# Tuning a nanobody against a PAS domain protein

The target is a PAS domain S-box-containing protein from Maledivibacter halophilus.

Target sequence: MELPEDMNFKKIFVDKSIKRVIADEEKIETILKEMGKYSEEDELNCGTCGYDTCREKAQAIFEGKADSKICLPYMRNKSESLTNVIFEYSPNVIFLLNKELKVLEFNPSAERIFKIGARDIKGKPISMIIDDSDFCDVLMEKENIFAKKIVYSDYNVVLLQNILYLKDQEVLLVIMSNITKEEKQNKELIKVKKNAADAAQNVIDKQMRVAQEIASLLGETTAETKATLTRLKKIALAEDGDIT

Starting nanobody, numbered sequentially like the target: QVQLVETGGGLVQTGGSLRLSCKASGRDFSIPIMGWFRQAPGKERDFVAKILWLSGITTYADSVKGRFTISRDNASNMVYLLMNNLKPEDTAVYYCAAGAVPRGGTILDSDADYWGQGTQVTVSS

Backbone model:
Amino acid sequence: MELPEDMNFKKIFVDKSIKRVIADEEKIETILKEMGKYSEEDELNCGTCGYDTCREKAQAIFEGKADSKICLPYMRNKSESLTNVIFEYSPNVIFLLNKELKVLEFNPSAERIFKIGARDIKGKPISMIIDDSDFCDVLMEKENIFAKKIVYSDYNVVLLQNILYLKDQEVLLVIMSNITKEEKQNKELIKVKKNAADAAQNVIDKQMRVAQEIASLLGETTAETKATLTRLKKIALAEDGDIT
Amino acid sequence: QVQLVETGGGLVQTGGSLRLSCKASGRDFSIPIMGWFRQAPGKERDFVAKILWLSGITTYADSVKGRFTISRDNASNMVYLLMNNLKPEDTAVYYCAAGAVPRGGTILDSDADYWGQGTQVTVSS
Repeated sequence: MELPEDMNFKKIFVDKSIKRVIADEEKIETILKEMGKYSEEDELNCGTCGYDTCREKAQAIFEGKADSKICLPYMRNKSESLTNVIFEYSPNVIFLLNKELKVLEFNPSAERIFKIGARDIKGKPISMIIDDSDFCDVLMEKENIFAKKIVYSDYNVVLLQNILYLKDQEVLLVIMSNITKEEKQNKELIKVKKNAADAAQNVIDKQMRVAQEIASLLGETTAETKATLTRLKKIALAEDGDIT
Repeated sequence: QVQLVETGGGLVQTGGSLRLSCKASGRDFSIPIMGWFRQAPGKERDFVAKILWLSGITTYADSVKGRFTISRDNASNMVYLLMNNLKPEDTAVYYCAAGAVPRGGTILDSDADYWGQGTQVTVSS
């Protein structure tokens, strides 16, 4: 590896004791993609970051001399990318409806739950796939709905829906959490509690039968004791005075 | 608004097959669900099969599962019911039905909004 003799380019200065490694095209393209630059049209080469071209900055990033976060177009694109990542990767169903209840946006979780591609539902009424009564109510009354449980049997899901009217944009934002597993677990817990209560009642019933048998035996013993004492009383009265 | 026309009924022997067709037509036509019901003489109308139009998800009555197949053709607004391994108890008038999504998330039950006139299917012993 050839040692750099000097730093003759204004952006690349290295310790004279180090070896310079020039990134190959594949590595440069990987770094450019990480900067959000997927084609030559994305490479603005504006110089704002302090490098003459985006590729020169990519080389500096490869060498550890620059941070990709110091590119203003990159930082704006990253903010937009993070917003898209939330929409794209959220486990929640997210979609937007216009005032006609037609679909404006439909995220991948919605696609998976309702088994339809966003391309096939955009521009169509949401009533084509699910009941729109709650959406209509929110739109008409301007009162948002939060945390309302709804069962979609044909999709085999239980969702917790949130419906917000965004006045400035004149759209409905719908966010639904999939609570199917939690609902199944809760129903199983209720069943276990019912079975335990039934078992406890069976024990109670058996103990009541035993208690009734004991009380009956006790009553019989008490009656025998009373009869015995009554008989003894009669004998005592006959011994005291009866001659006759 | 929506008109449903069934075709394909007829007489068939036990073990045979028939394919029913239903054409949906109407102005501003938007049907989320289509399906088939049947009514044997002296009995109530029974659910057979349904299909969610956009997603293609299908649901079948237990009595026909594995033997009947519902399908759709989006371009022609057609719904089909392929009936295989027919039995005498499948003898009935078969109705095409269409409906909106009912409140509460249950899709097309006994509450279809539109009904065809029906087509007779007779399965002989």

All structures here are computer models, and all binding effects are predicted from them rather than measured.

## 1. Leu54 to His, Ser55 to Arg, Ile57 to Lys

The starting nanobody is the first baseline. In its CDR2, Leu54 rests against the target's Ile116, Met128 and Ile129, Ser55 grazes Phe114 and Lys115, and Ile57 lies against Lys115 and Tyr155.

In silico, this variant's affinity falls steeply relative to the baseline. No reliable pose emerges. Possibly the changes sacrifice hydrophobic packing while crowding positive charge near the target's Lys115.

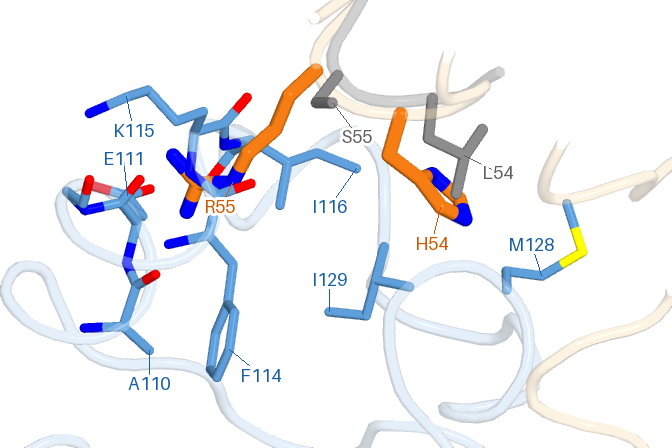
Leu54 to His and Ser55 to Arg, overlaid on the baseline pose near the target's Lys115, Ile116 and Met128, with old side chains gray, new ones orange and target residues blue. These views use one predicted model apiece and draw its polar contacts as dashes; the description keeps to bonds found in a majority of the models.

## 2. Pro32 to Phe

The binder's Pro32, in CDR1, sits against the target's Met128.

When Phe is introduced here, predicted binding is greatly weakened, and the model cannot place the binder with confidence. Aromatic rings often pair well with methionine, so the trouble may be lack of room.

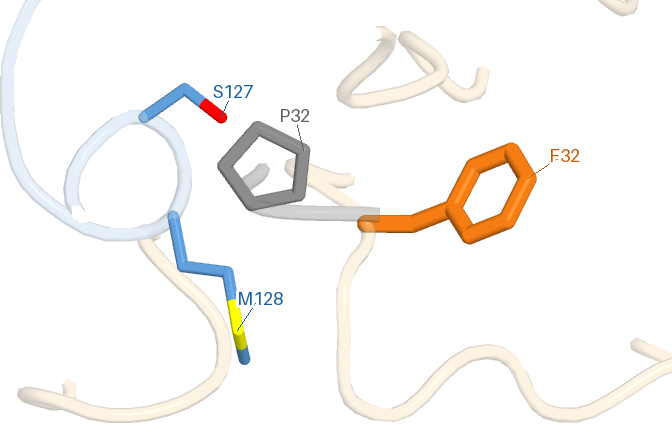
Pro32 to Phe beside the target's Ser127 and Met128.

## 3. Pro32 to His

The same proline, which meets the target's Met128, becomes a more polar ring.

The binder's modelled hold on the target is much weaker, with no dependable pose. Two rings of different polarity fare alike, which suggests that bulk matters, although both also remove proline's backbone constraint.

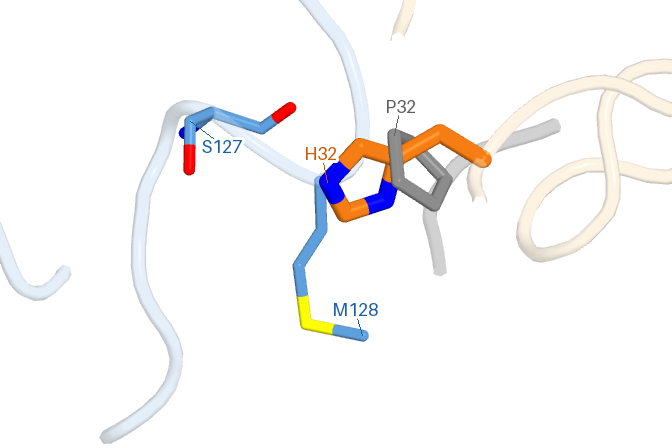
Pro32 to His beside the target's Ser127 and Met128.

## 4. Pro32 to Arg, Leu52 to Thr, Ile107 to Asp

Pro32 touches the target's Met128, Leu52 in CDR2 lies against Asp154 and Tyr155, and Ile107 in CDR3 also meets Asp154.

Predicted binding is sharply diminished by this combination, and the pose becomes uncertain. Each change is suspect: Arg is large, Thr offers less nonpolar surface than Leu, and Asp could repel the target's Asp154.

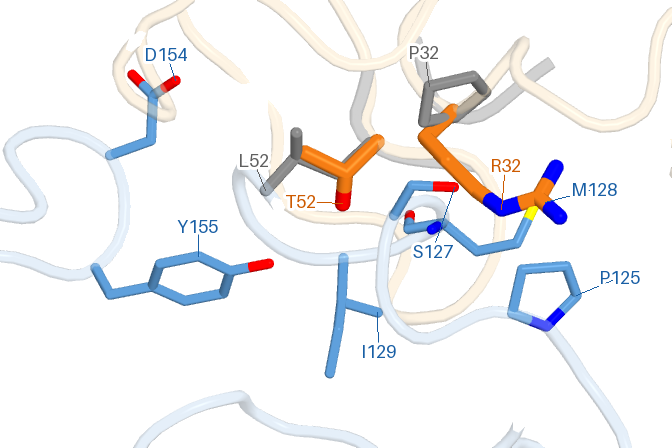
Pro32 to Arg and Leu52 to Thr, overlaid on the baseline pose near the target's Met128, Asp154 and Tyr155.

## 5. Pro32 to Ser, Ser55 to Asp, Gly105 to Ser

Besides Pro32 on the target's Met128, this variant alters two light contacts: Ser55 near Phe114 and Lys115, and CDR3's Gly105 near Val151, Tyr152 and Ser153.

Computed affinity drops far below the baseline's, without a trustworthy pose. Ser32 is small, so bulk there is an unlikely explanation. Added polarity or the loss of a flexible glycine could be responsible.

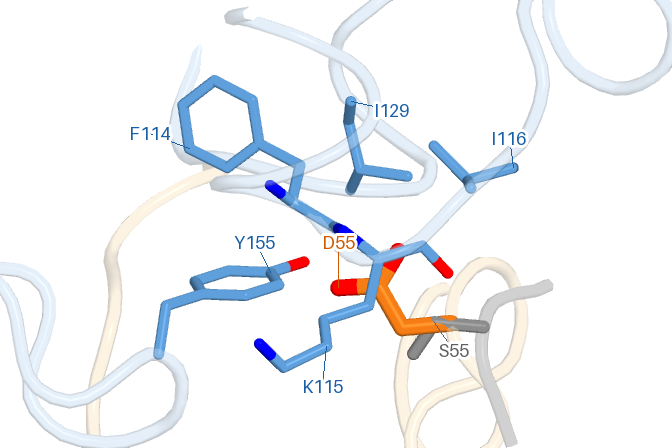
Ser55 to Asp, overlaid on the baseline pose near the target's Phe114, Lys115 and Tyr155.

## 6. Ser30 to Asp, Leu52 to Pro, Thr59 to Leu

Ser30 in CDR1 brushes the target's Met128, Leu52 contacts Asp154 and Tyr155, and Thr59 in CDR2 only just reaches Asp154.

With these changes in the baseline, binding is predicted to be much weaker. No convincing complex forms. Proline may shorten the reach of position 52 and distort its backbone, though the other changes could contribute.

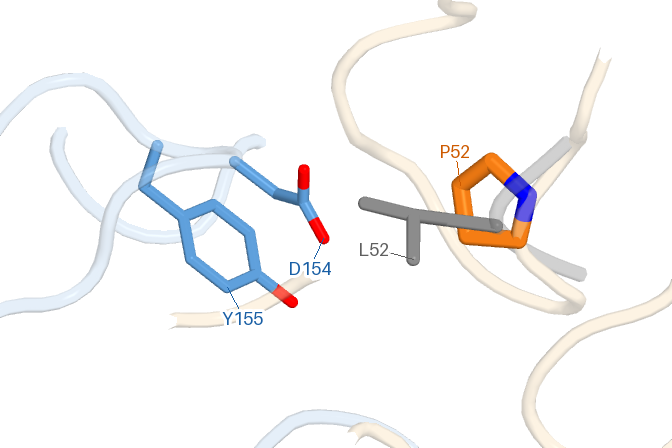
Leu52 to Pro, overlaid on the baseline pose near the target's Asp154 and Tyr155.

## 7. Leu52 to Thr

Now the leucine facing the target's Asp154 and Tyr155 changes alone.

The binder's predicted grip is far looser, and its placement is unreliable. This change would suffice to explain variant 4. The site probably needs a nonpolar side chain long enough to cover Tyr155.

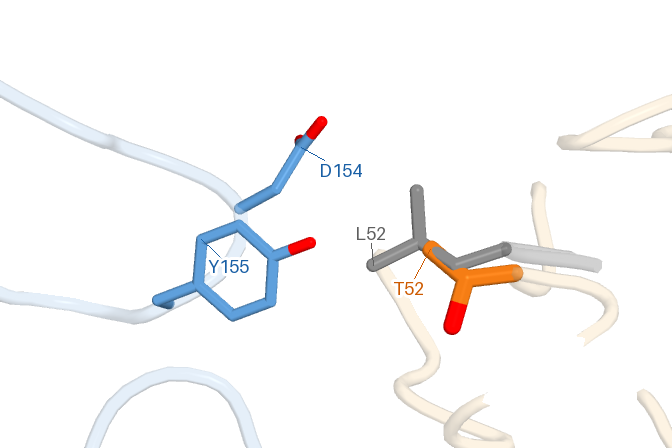
Leu52 to Thr beside the target's Asp154 and Tyr155.

## 8. Ser55 to Glu, Val101 to Thr, Gly105 to Val

Ser55 skims the target's Phe114 and Lys115. In CDR3, Val101 rests on Ile130 and Asp131, while Gly105 passes close to Val151, Tyr152 and Ser153.

Modelled binding is severely reduced by these changes, leaving no credible pose. Valine may not fit where glycine does, and Thr101 makes a nonpolar contact more polar. As in variant 5, position 55 also turns acidic, so the causes remain entangled.

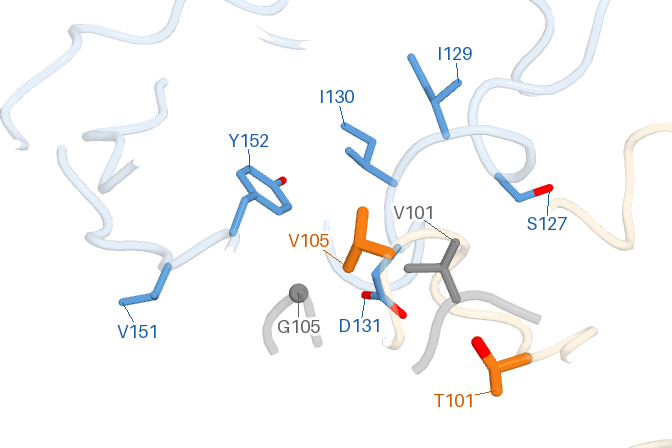
Val101 to Thr and Gly105 to Val, overlaid on the baseline pose near the target's Ile130, Asp131, Val151 and Tyr152.

## 9. Lys50 to Asn, Arg103 to Met, Thr106 to Leu

Lys50 in CDR2 forms a salt bridge with the target's Asp154. In CDR3, Arg103 forms one with Asp137 and has a backbone hydrogen bond with Asp131, while Thr106 lightly touches Asp154.

In silico, affinity declines drastically, and no pose is well supported. Removing positive charges that face acidic residues is a plausible cause, but their separate importance is unknown.

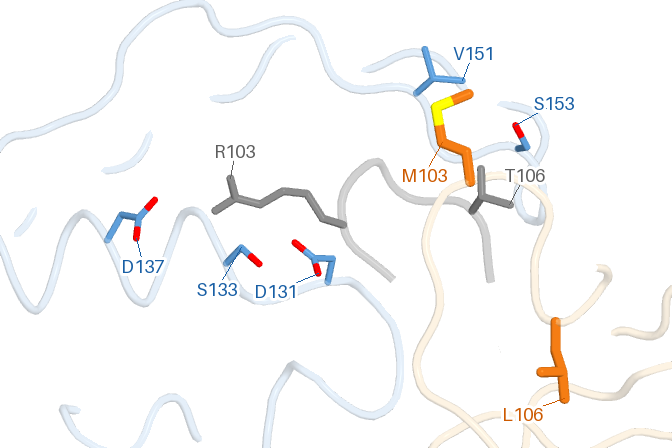
Arg103 to Met and Thr106 to Leu, overlaid on the baseline pose near the target's Asp131, Asp137 and Ser153.

## 10. Ser30 to Thr, Pro32 to Ala, Pro102 to Ala

Ser30 grazes the target's Met128, Pro32 rests on it, and Pro102 in CDR3 brushes Asp131.

When these changes are introduced, predicted binding improves, and the variant becomes the baseline. Thr30 now packs against Met128, Ala32 keeps that contact, and Ala102 has no consistent partner. Threonine's extra methyl group may add useful surface while alanine fits where larger residues seemingly do not. Removing prolines may also let the loops adjust, so no single change earns the credit.

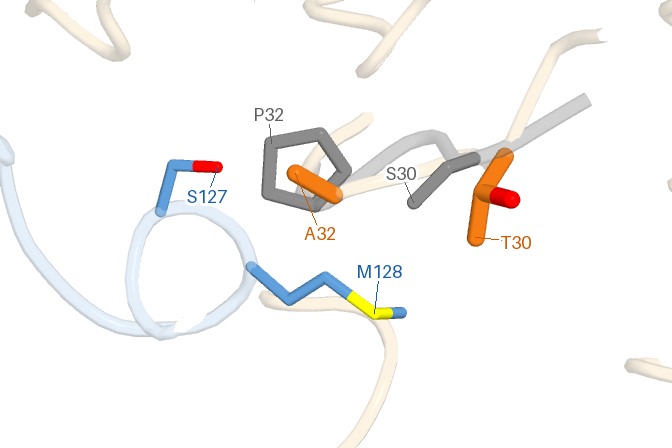
Pro32 to Ala and Ser30 to Thr beside the target's Ser127 and Met128.

## 11. Leu52 to Asp

In the new baseline, Leu52 lies against the target's Tyr155.

The variant's computed hold is far weaker, and the model settles on no clear pose. Asp likely forfeits the nonpolar contact and brings negative charge close to the target's Asp154.

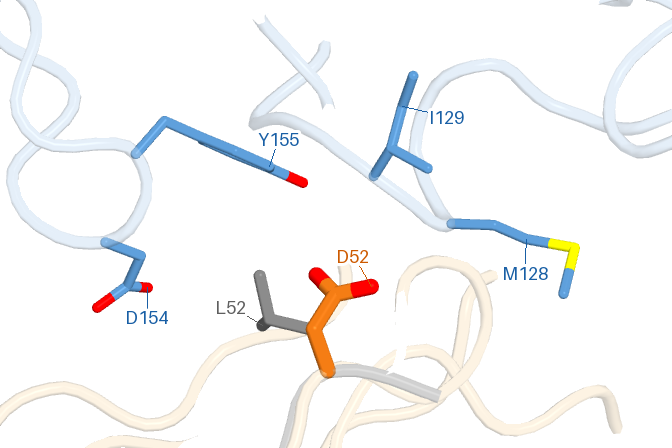
Leu52 to Asp, overlaid on the baseline pose near the target's Asp154 and Tyr155.

## 12. Leu108 to Ser

Leu108, in CDR3, has no lasting contact with the target.

Predicted binding is greatly enhanced by the change, which is carried forward. Ser108 has no steady partner either, but elsewhere the binder's Ile57 gains packing against the target's Asp154, Thr59 hydrogen-bonds to Asp154, and Ala102 meets Ile129. The effect is presumably indirect, perhaps through the shape of CDR3.

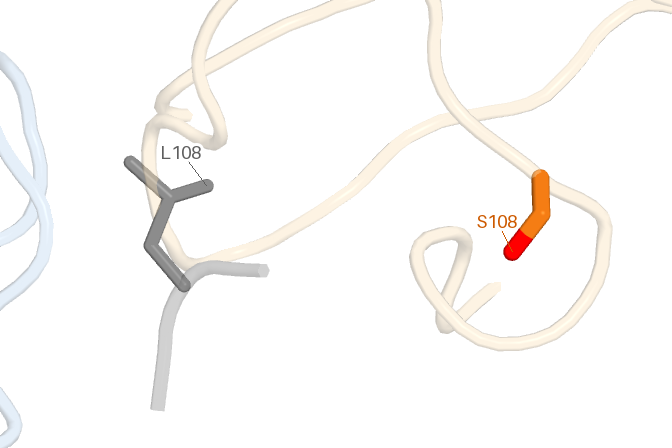
Leu108 to Ser, with the old binder overlaid on the new pose and no target residue close enough to draw.

## 13. Ile33 to Ala, Gly99 to Ala, Ser108 to Leu

None of these residues, Ile33 in CDR1 or Gly99 and Ser108 in CDR3, steadily touches the target. The last change reverses variant 12.

In silico, affinity improves over the baseline, and this variant takes its place. The new residues also lack steady contacts, and those gained in variant 12 disappear. Instead, the binder's Leu54 regains the target's Ile129, Gly104 makes a backbone hydrogen bond with Asp131, and Gly105 bonds backbone to backbone with Ser153.

Only Ala33 and Ala99 distinguish this design from variant 10, so the pair accounts for the gain over that design, possibly by reseating the loops.

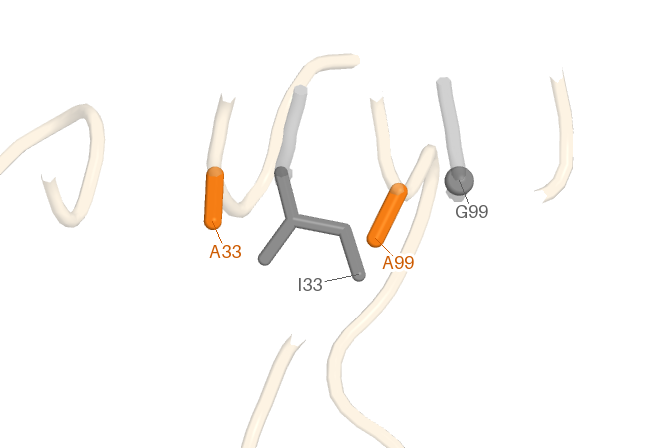
Ile33 to Ala and Gly99 to Ala, with no target residue close enough to draw.

## 14. Ala32 to Phe, Gly104 to Lys, Ile107 to Lys

Ala32 sits against the target's Met128. Gly104 and Ile107 make backbone hydrogen bonds with Asp131 and Asp154, respectively.

With these changes added, predicted binding is much weakened and the pose is no longer dependable. Lysines near aspartates look attractive, but may disturb the loop's backbone geometry. Phe32 is already costly alone in variant 2, so the lysines cannot be judged separately.

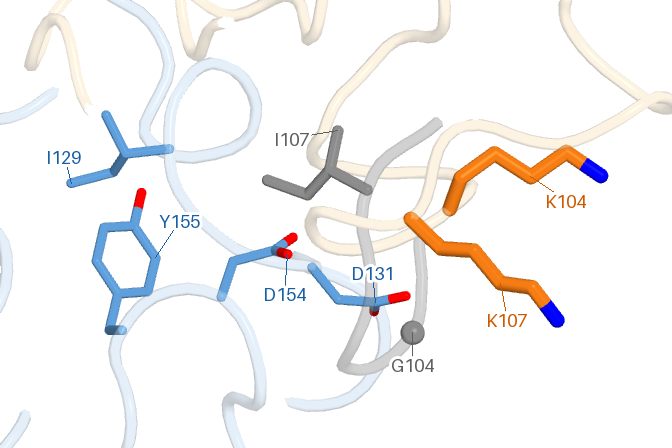
Ile107 to Lys and Gly104 to Lys, overlaid on the baseline pose near the target's Asp131 and Asp154.

## 15. Leu52 to Val, Leu54 to Tyr, Val101 to Thr

Leu52 contacts the target's Asp154 and Tyr155, Leu54 covers Ile116, Met128 and Ile129, and Val101 now rests on Ser127.

The binder's predicted hold is much weaker. Val52 keeps Asp154 but loses Tyr155, Tyr54 keeps Ile116 and Met128 but loses Ile129, and Thr101 stays on Ser127. The binder's Ile107 gains packing against Asp154 and Tyr155, apparently without compensating. Valine may be too short, and tyrosine too large to nestle against Ile129.

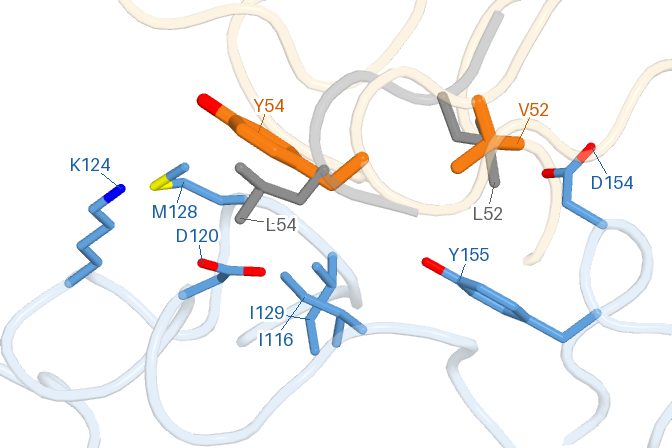
Leu54 to Tyr and Leu52 to Val among the target's Ile116, Met128, Ile129, Asp154 and Tyr155.

## What the target wants

Variant 13 is the best design, with a confidently modelled interface and far better predicted binding than the start. It carries Ser30 to Thr, Pro32 to Ala, Ile33 to Ala, Gly99 to Ala and Pro102 to Ala.

Final sequence: QVQLVETGGGLVQTGGSLRLSCKASGRDFTIAAMGWFRQAPGKERDFVAKILWLSGITTYADSVKGRFTISRDNASNMVYLLMNNLKPEDTAVYYCAAAAVARGGTILDSDADYWGQGTQVTVSS

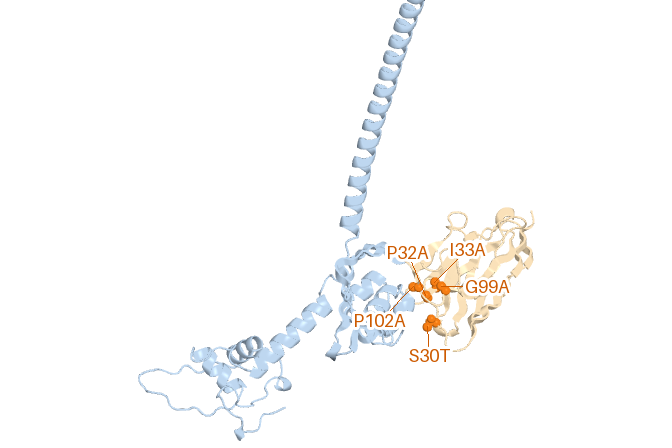
The final complex, with the target pale blue, the binder pale orange and side chains that differ from the start as orange spheres.

The predictions favor compact, largely nonpolar cover for the target's Ile116, Met128, Ile129 and Tyr155. The binder's Thr30 and Ala32 flank Met128, Leu54 spans Ile116, Met128 and Ile129, and Leu52 and Ile57 meet Tyr155. Beside them, Lys50 pairs with the target's Asp154, while Ser55 and Ile57 lie against Lys115.

In CDR3, the favored design relies largely on backbone hydrogen bonds: Ala102 with the target's Ser127, Gly104 with Asp131, Gly105 with Ser153 and Ile107 with Asp154. Val101 and Ala102 add packing on Ser127 and Ile130. Small side chains appear to suit positions 102, 104 and 105, and alanines at 33 and 99 seem to help indirectly.

The predictions argue most clearly against large rings at binder position 32 and short polar or acidic residues at 52. Adding charge to the CDR2 contacts, removing Lys50 or enlarging Gly104 and Gly105 also looks unfavorable, though that evidence comes only from combined changes.